Student: A phenylalanine on a helix of the target, large ribosomal subunit protein uL10 from Pseudomonadota, touches all three helices of the starting minibinder.

The target is: MSLNIEQKKAIVSELAAVAAGSPSLIAAEYRGLTVSEMTDLRKKARDQGIYVKVVRNTLARRAFSGTGFECIKDGLSGPLLLAFSSAEPGAAAKVMRDFAKTNEKLIIKLVVLDGKAFAAADIEKVANIPSLSQARSMFLGLLQAPLGKFVRVLSEPEAKFLRLLAAKRDQQQAA

The starting binder is: DVGEEFERLMNMIFKYNGDSPDIQIYVVRMFGRFFSDFLRELGMEEPARQIERMAERMVRELQ

Structure prediction before any mutation:
């Protein structure tokens, strides 16, 4: 299905805007996916805040010129599905990896993180990056063990931090 | 030292990320900025600097 000039400009503009705000991109081949399977992927991606778009390589190359995703221009071949993380660097990788495990027709081709291109096999490493919320919870958990020692050697500014951790703990327990 | 706890967290994450230095460097920089910004929002300048110093050390060692 062909696109007119205004439709092509809109797609390029949308992709460029999404690319500018995204820490990572997953490119995959989607040949053989049914409309039902594609709809399922889009729903799962939407639930995680992942922008998914099927685009022609020429439009993608235009959108990514001058962006941190310019490194993928040489890796683009064939019809591709692009998945962008909006807030979490590993979210798109996780969605795409999990879908590819249950549907062999989705074939991961390229992973881009922070302007560097990685092989498809590296998707597992990117997918395992914890969310910011998970990392914050893990960090606060680690800090709770040393808080007693921390208080004994610290001044007043650090005591404010400990009071915030205690308040957060009490909030979690009060539920 | 908050920097030491940051390092412990990064090493825990690395167990699940594998051994790619480029990905590990990204993880340290991204979470280092996230946690230092978080601590500064709470008014905790010295703990935030401890995070930043540890993140810089870890990045140097991974390069």

How should I read its variants?

Tutor: That residue is target Phe139. The binder has 63 residues, so higher numbers always belong to the target, and lower ones to the binder unless I say otherwise. All structures and outcomes here are computed predictions, not laboratory measurements. Each candidate is compared with the parent sequence, the best design so far.

Student: What do Y16A and L42F do?

Tutor: The predicted effect is neutral. In helix 1, Ala16 loses the backbone hydrogen bond to Asn128, while in helix 2, Phe42 keeps Phe161 and also reaches Leu164. Neither change is kept.

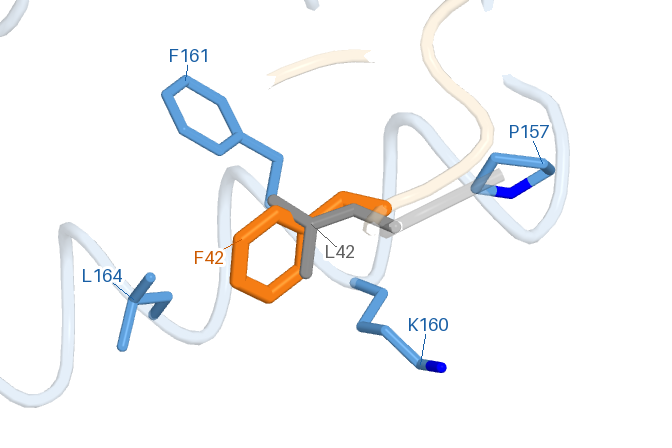
L42F beside target Phe161 and Leu164, with the old side chain gray, the new one orange and target residues blue. These views use one predicted model apiece and draw its polar contacts as dashes; the text counts only contacts that most of the models share.

Student: What about N17W with F31E?

Tutor: They are expected to hurt badly, and no reliable complex emerges. Asn17 in the parent hydrogen-bonds to the Lys125 backbone, and Phe31 nestles among Ile129, Pro130, Leu132 and Ala135. A charge in that greasy patch is probably costly, though tryptophan's bulk may contribute.

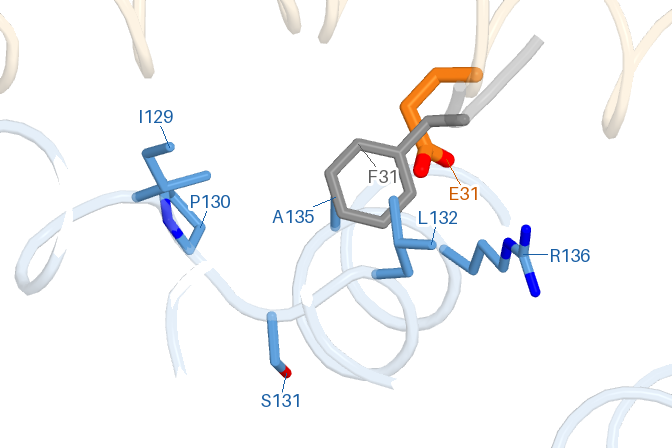
F31E among target Ile129, Pro130, Leu132 and Ala135.

Student: And Y16M with F31Y?

Tutor: This candidate comes out level, so the parent stays. Met16 retains the backbone bond to Asn128 and touches Pro130. Tyr31 keeps most of the ring's packing and hydrogen-bonds to the Pro130 backbone, suggesting there is room for a hydroxyl.

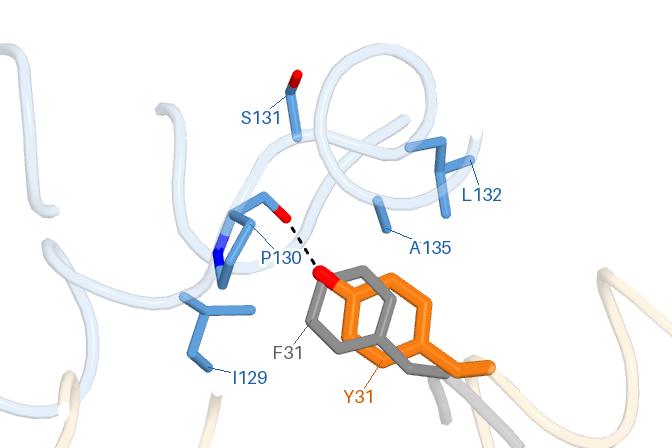
F31Y with target Ile129, Pro130, Leu132 and Ala135.

Student: How do D1S and N17V fare?

Tutor: They come out ahead in the prediction, and both enter the parent sequence. Position 1 has no consistent contact either way. Val17 trades the hydrogen bond to Lys125 for packing against Ile129, so a compact nonpolar group plausibly suits this spot, although neither change is tested alone.

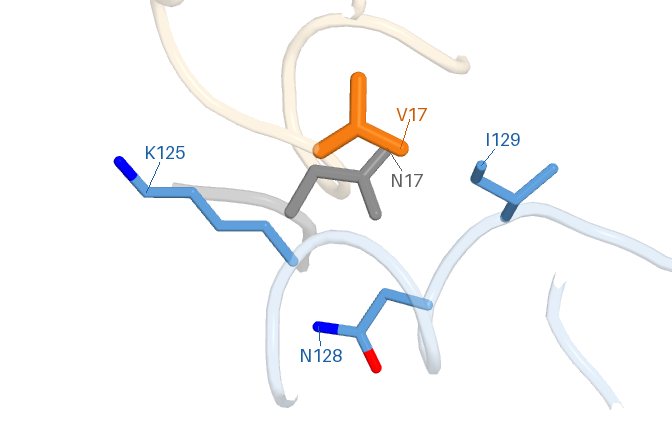
N17V near target Lys125, Asn128 and Ile129.

Student: What follows from E5Y, L9D and F31I?

Tutor: The candidate underperforms in silico. Tyr5 meets Leu142 and Pro146 instead of Leu143. Asp9 keeps Met138 but loses leucine's contacts with Phe139 and Leu142, and Ile31 reaches only Ala135. Thinner hydrophobic packing is the likely cost.

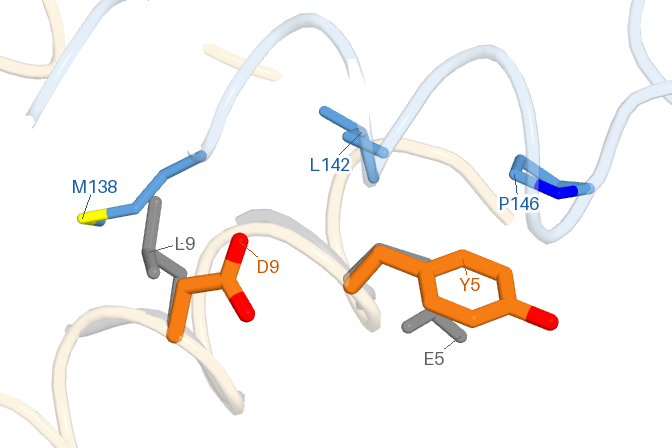
E5Y and L9D near target Met138, Leu142 and Pro146, with the old binder laid onto the new pose.

Student: Suppose the changes are S1H, L9Y and V17Y?

Tutor: The predicted effect is strongly negative, and the binder cannot be placed with confidence. Leu9 normally lies against Met138, Phe139 and Leu142, and Val17 against Ile129. Tyrosine may be too large for either space.

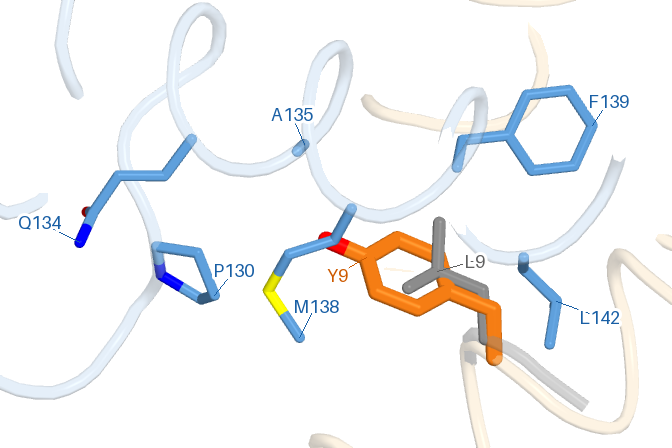
L9Y beside target Met138, Phe139 and Leu142.

Student: What about F34W and E41K in helix 2?

Tutor: They make no appreciable difference in the prediction and are dropped. Trp34 rests on Leu132 just as phenylalanine does, and position 41 makes no lasting contact with either charge.

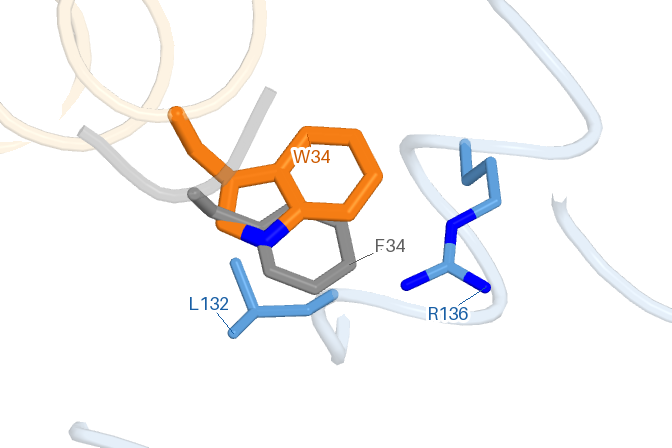
F34W beside target Leu132 and Arg136.

Student: And F6M, F38Y and M44L?

Tutor: That candidate ties in silico, leaving the parent in place. Position 6 still only grazes Phe139, and Tyr38 preserves the packing on Arg136. Leu44, in a loop, picks up Phe161 without evident overall benefit.

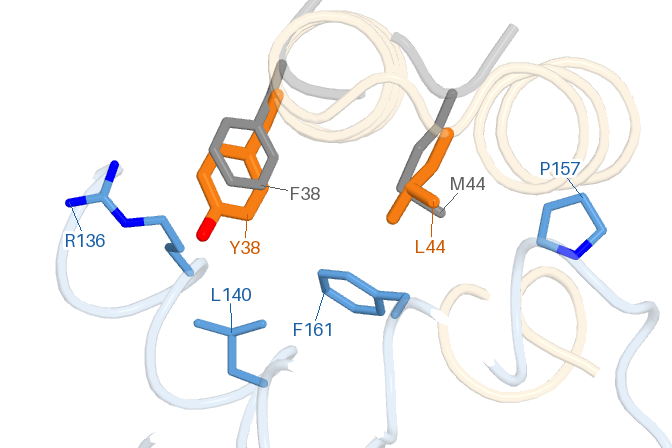
M44L and F38Y with target Arg136, Leu140, Pro157 and Phe161.

Student: How about V2H, I13M and F31G?

Tutor: Together they are expected to hurt greatly, leaving no trustworthy arrangement to inspect. In the parent, Val2 brushes Phe139 and Ile13 sits on Pro130. Glycine removes the Phe31 ring from its patch and tends to destabilize helices, making it a reasonable but unproven suspect.

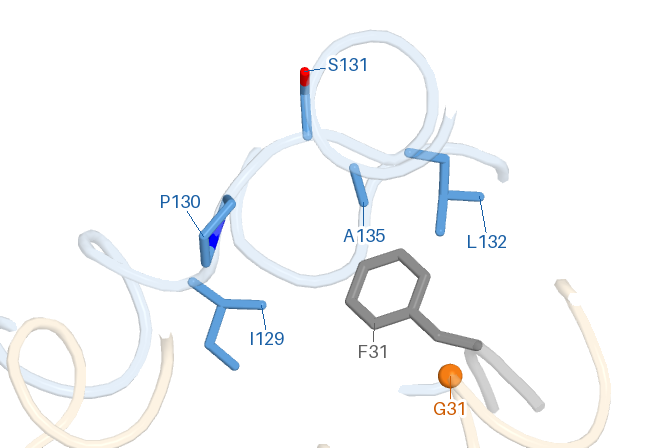
F31G among target Ile129, Pro130, Leu132 and Ala135.

Student: What happens with E5M, F6V and Y26N?

Tutor: The candidate falls far behind in the prediction, with no dependable pose. The parent's Glu5 touches Leu143, Phe6 skims Phe139, and Tyr26 spans target Pro23, Pro89, Leu113 and Asp114. Asparagine probably cannot cover that surface, though the helix 1 changes could matter too.

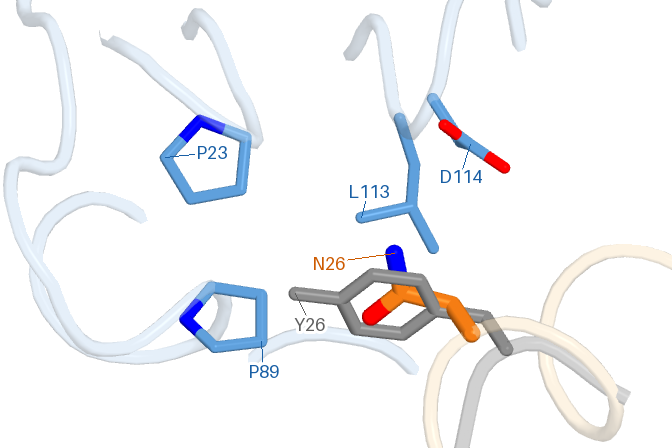
Y26N with target Pro23, Pro89, Leu113 and Asp114.

Student: And two tryptophans, F35W and M44W?

Tutor: Their predicted effect is negative. Trp44 gains Glu158, Phe161 and Leu162, but Trp35 holds only Phe139, giving up Ala135 and Arg136. Leu9 also loses Phe139, and Phe31 loses Ile129, so the added bulk seems to disturb the central packing.

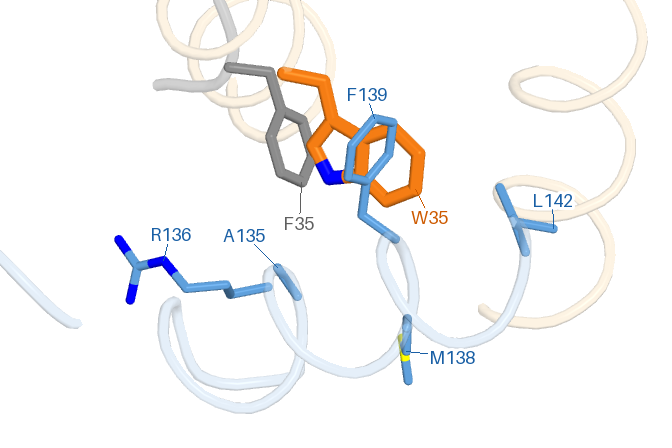
F35W beside target Ala135, Arg136 and Phe139.

Student: What do E5P and R8L do in helix 1?

Tutor: They are expected to help, and both are carried forward. Pro5 adds Phe139 to the existing Leu143 contact, and Leu8 settles against Leu142, which arginine hardly reaches. Nonpolar groups appear to suit this oily surface, and proline is often tolerated near a helix's start. Elsewhere, Ser1 gains a backbone hydrogen bond to Glu158, while some helix 2 contacts lapse, including Tyr26 with Pro89 and Phe31 with Pro130.

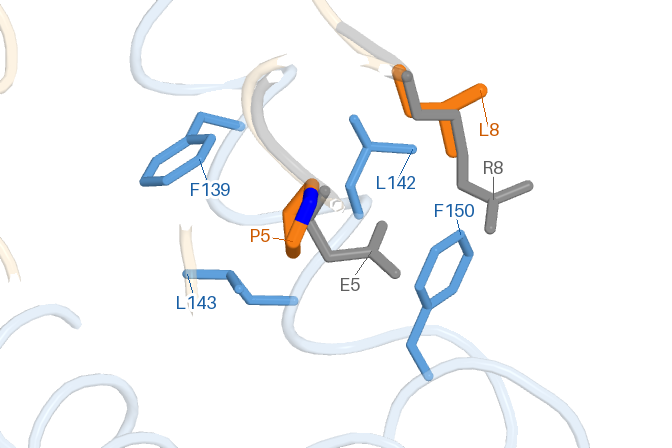
E5P and R8L against target Phe139, Leu142 and Leu143.

Student: How do I23V and Q50R compare?

Tutor: They come out even with the parent and are not kept. Val23 still touches Phe118 and Lys125. Arg50 in helix 3 turns a glancing contact with Glu158 into a salt bridge, and Arg33 pairs with Asp114, while Tyr16 loses Pro130. Such charge pairs may earn little when water competes for them.

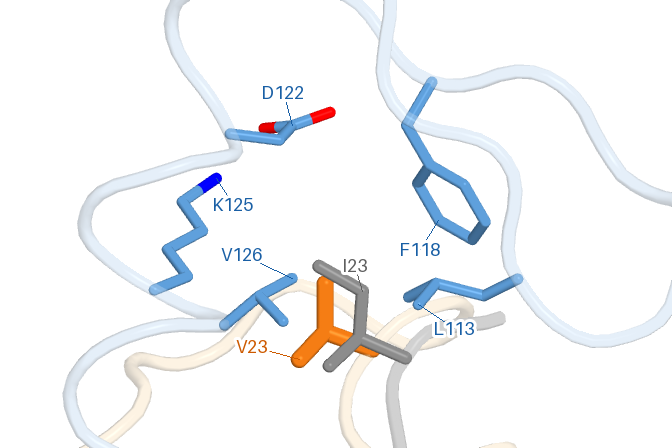
I23V near target Phe118 and Lys125.

Student: What about R29M with F35N?

Tutor: This candidate underperforms severely in silico. Met29 loses only a faint contact with Asp114. Phe35 covers Ala135, Arg136 and Phe139, whereas Asn35 scarcely reaches Phe139, so the missing ring is the likelier cause.

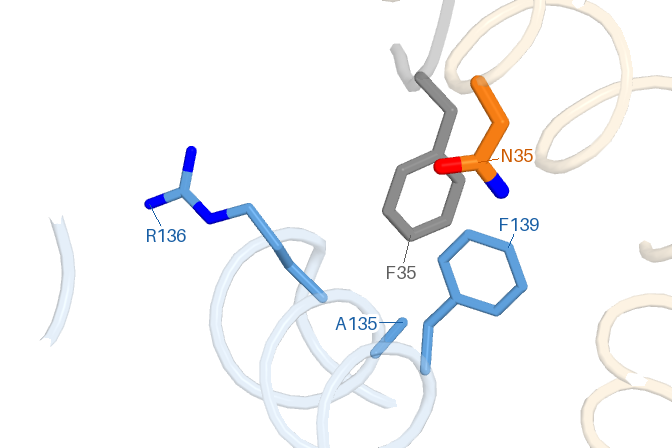
F35N facing target Ala135, Arg136 and Phe139.

Student: And V17D with M44L?

Tutor: The predicted effect is large and negative. The binder shifts, Asp17 leaves Ile129, Tyr16 loses its bond to Asn128, and position 44 moves from Phe161 to Leu147. Since M44L appears in an earlier neutral candidate, the charge at position 17 is the more probable culprit.

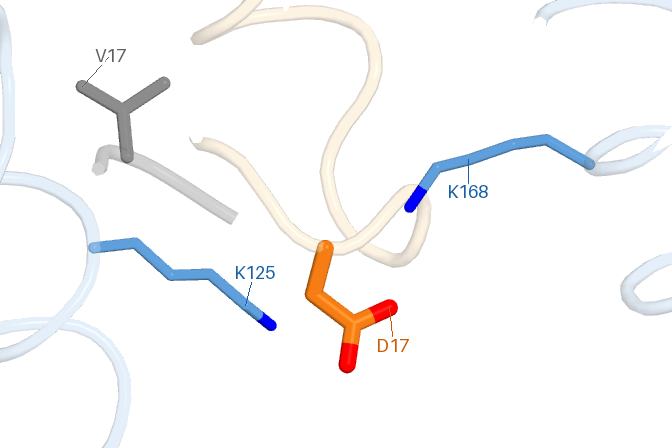
V17D near target Lys125 and Lys168, with the old binder laid onto the new pose.

Student: What comes of Y16Q, M30R and F38M?

Tutor: The candidate outperforms the parent in silico and replaces it. Gln16 keeps the backbone bond to Asn128 but loses Pro130, and Met38 keeps Arg136 while exchanging Leu165 for Phe161. Where Met30 touches only Pro89, Arg30 adds Leu132, a hydrogen bond to the Ala87 backbone and a salt bridge with Glu88. Its long stem and charged tip seem suited to this partly acidic edge, though the credit belongs to the changes jointly.

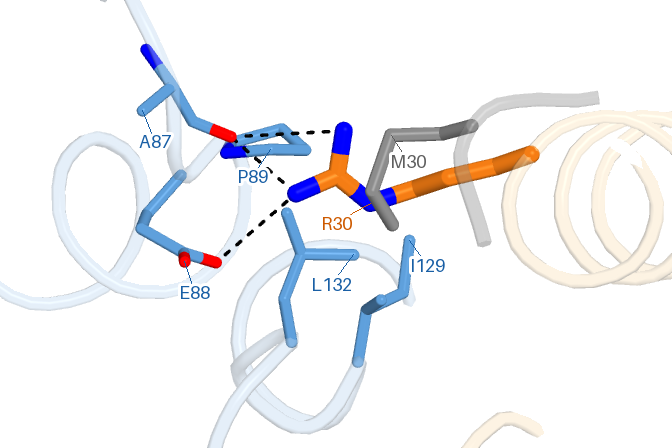
M30R with target Ala87, Glu88, Pro89 and Leu132.

Student: Which design is best overall?

Tutor: That one, which comes out far ahead of the start in the prediction, with a confidently modelled interface. It carries D1S, E5P, R8L, Y16Q, N17V, M30R and F38M.

Its sequence is: SVGEPFELLMNMIFKQVGDSPDIQIYVVRRFGRFFSDMLRELGMEEPARQIERMAERMVRELQ

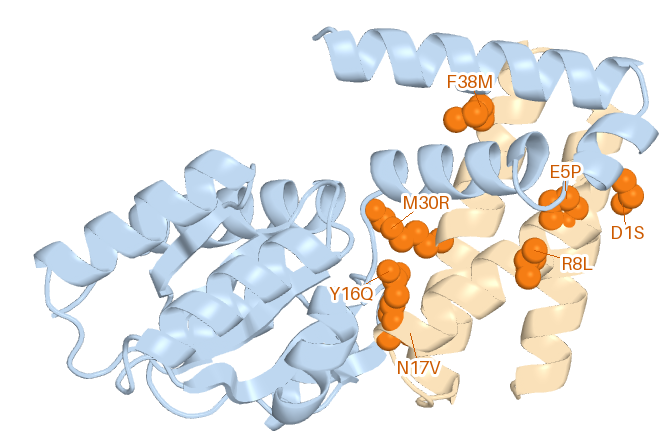
The whole final complex, with the target pale blue, the binder pale orange and side chains that differ from the start as orange spheres.

Student: So what does this target want from a binder?

Tutor: The predictions favor a closely fitted hydrophobic face, though the changes come in groups, so each position's role is an inference. On helix 2, that means Tyr26 against Pro89 and Leu113, phenylalanine or tyrosine at 31 by Ile129 and Leu132, and Phe35 on Phe139. On helix 1, it means modest nonpolar side chains: Pro5, Leu8 and Leu9 along the helix bearing Phe139, and Val17 on Ile129. At the rim, Arg30 pairs with Glu88 and Asp22 with Lys116, while positions 16 and 38 accept several side chains.

The predictions disfavor acidic residues at 9, 17 or 31, large rings at 9 or 17, tryptophan at 35, and removing the ring at 26, 31 or 35.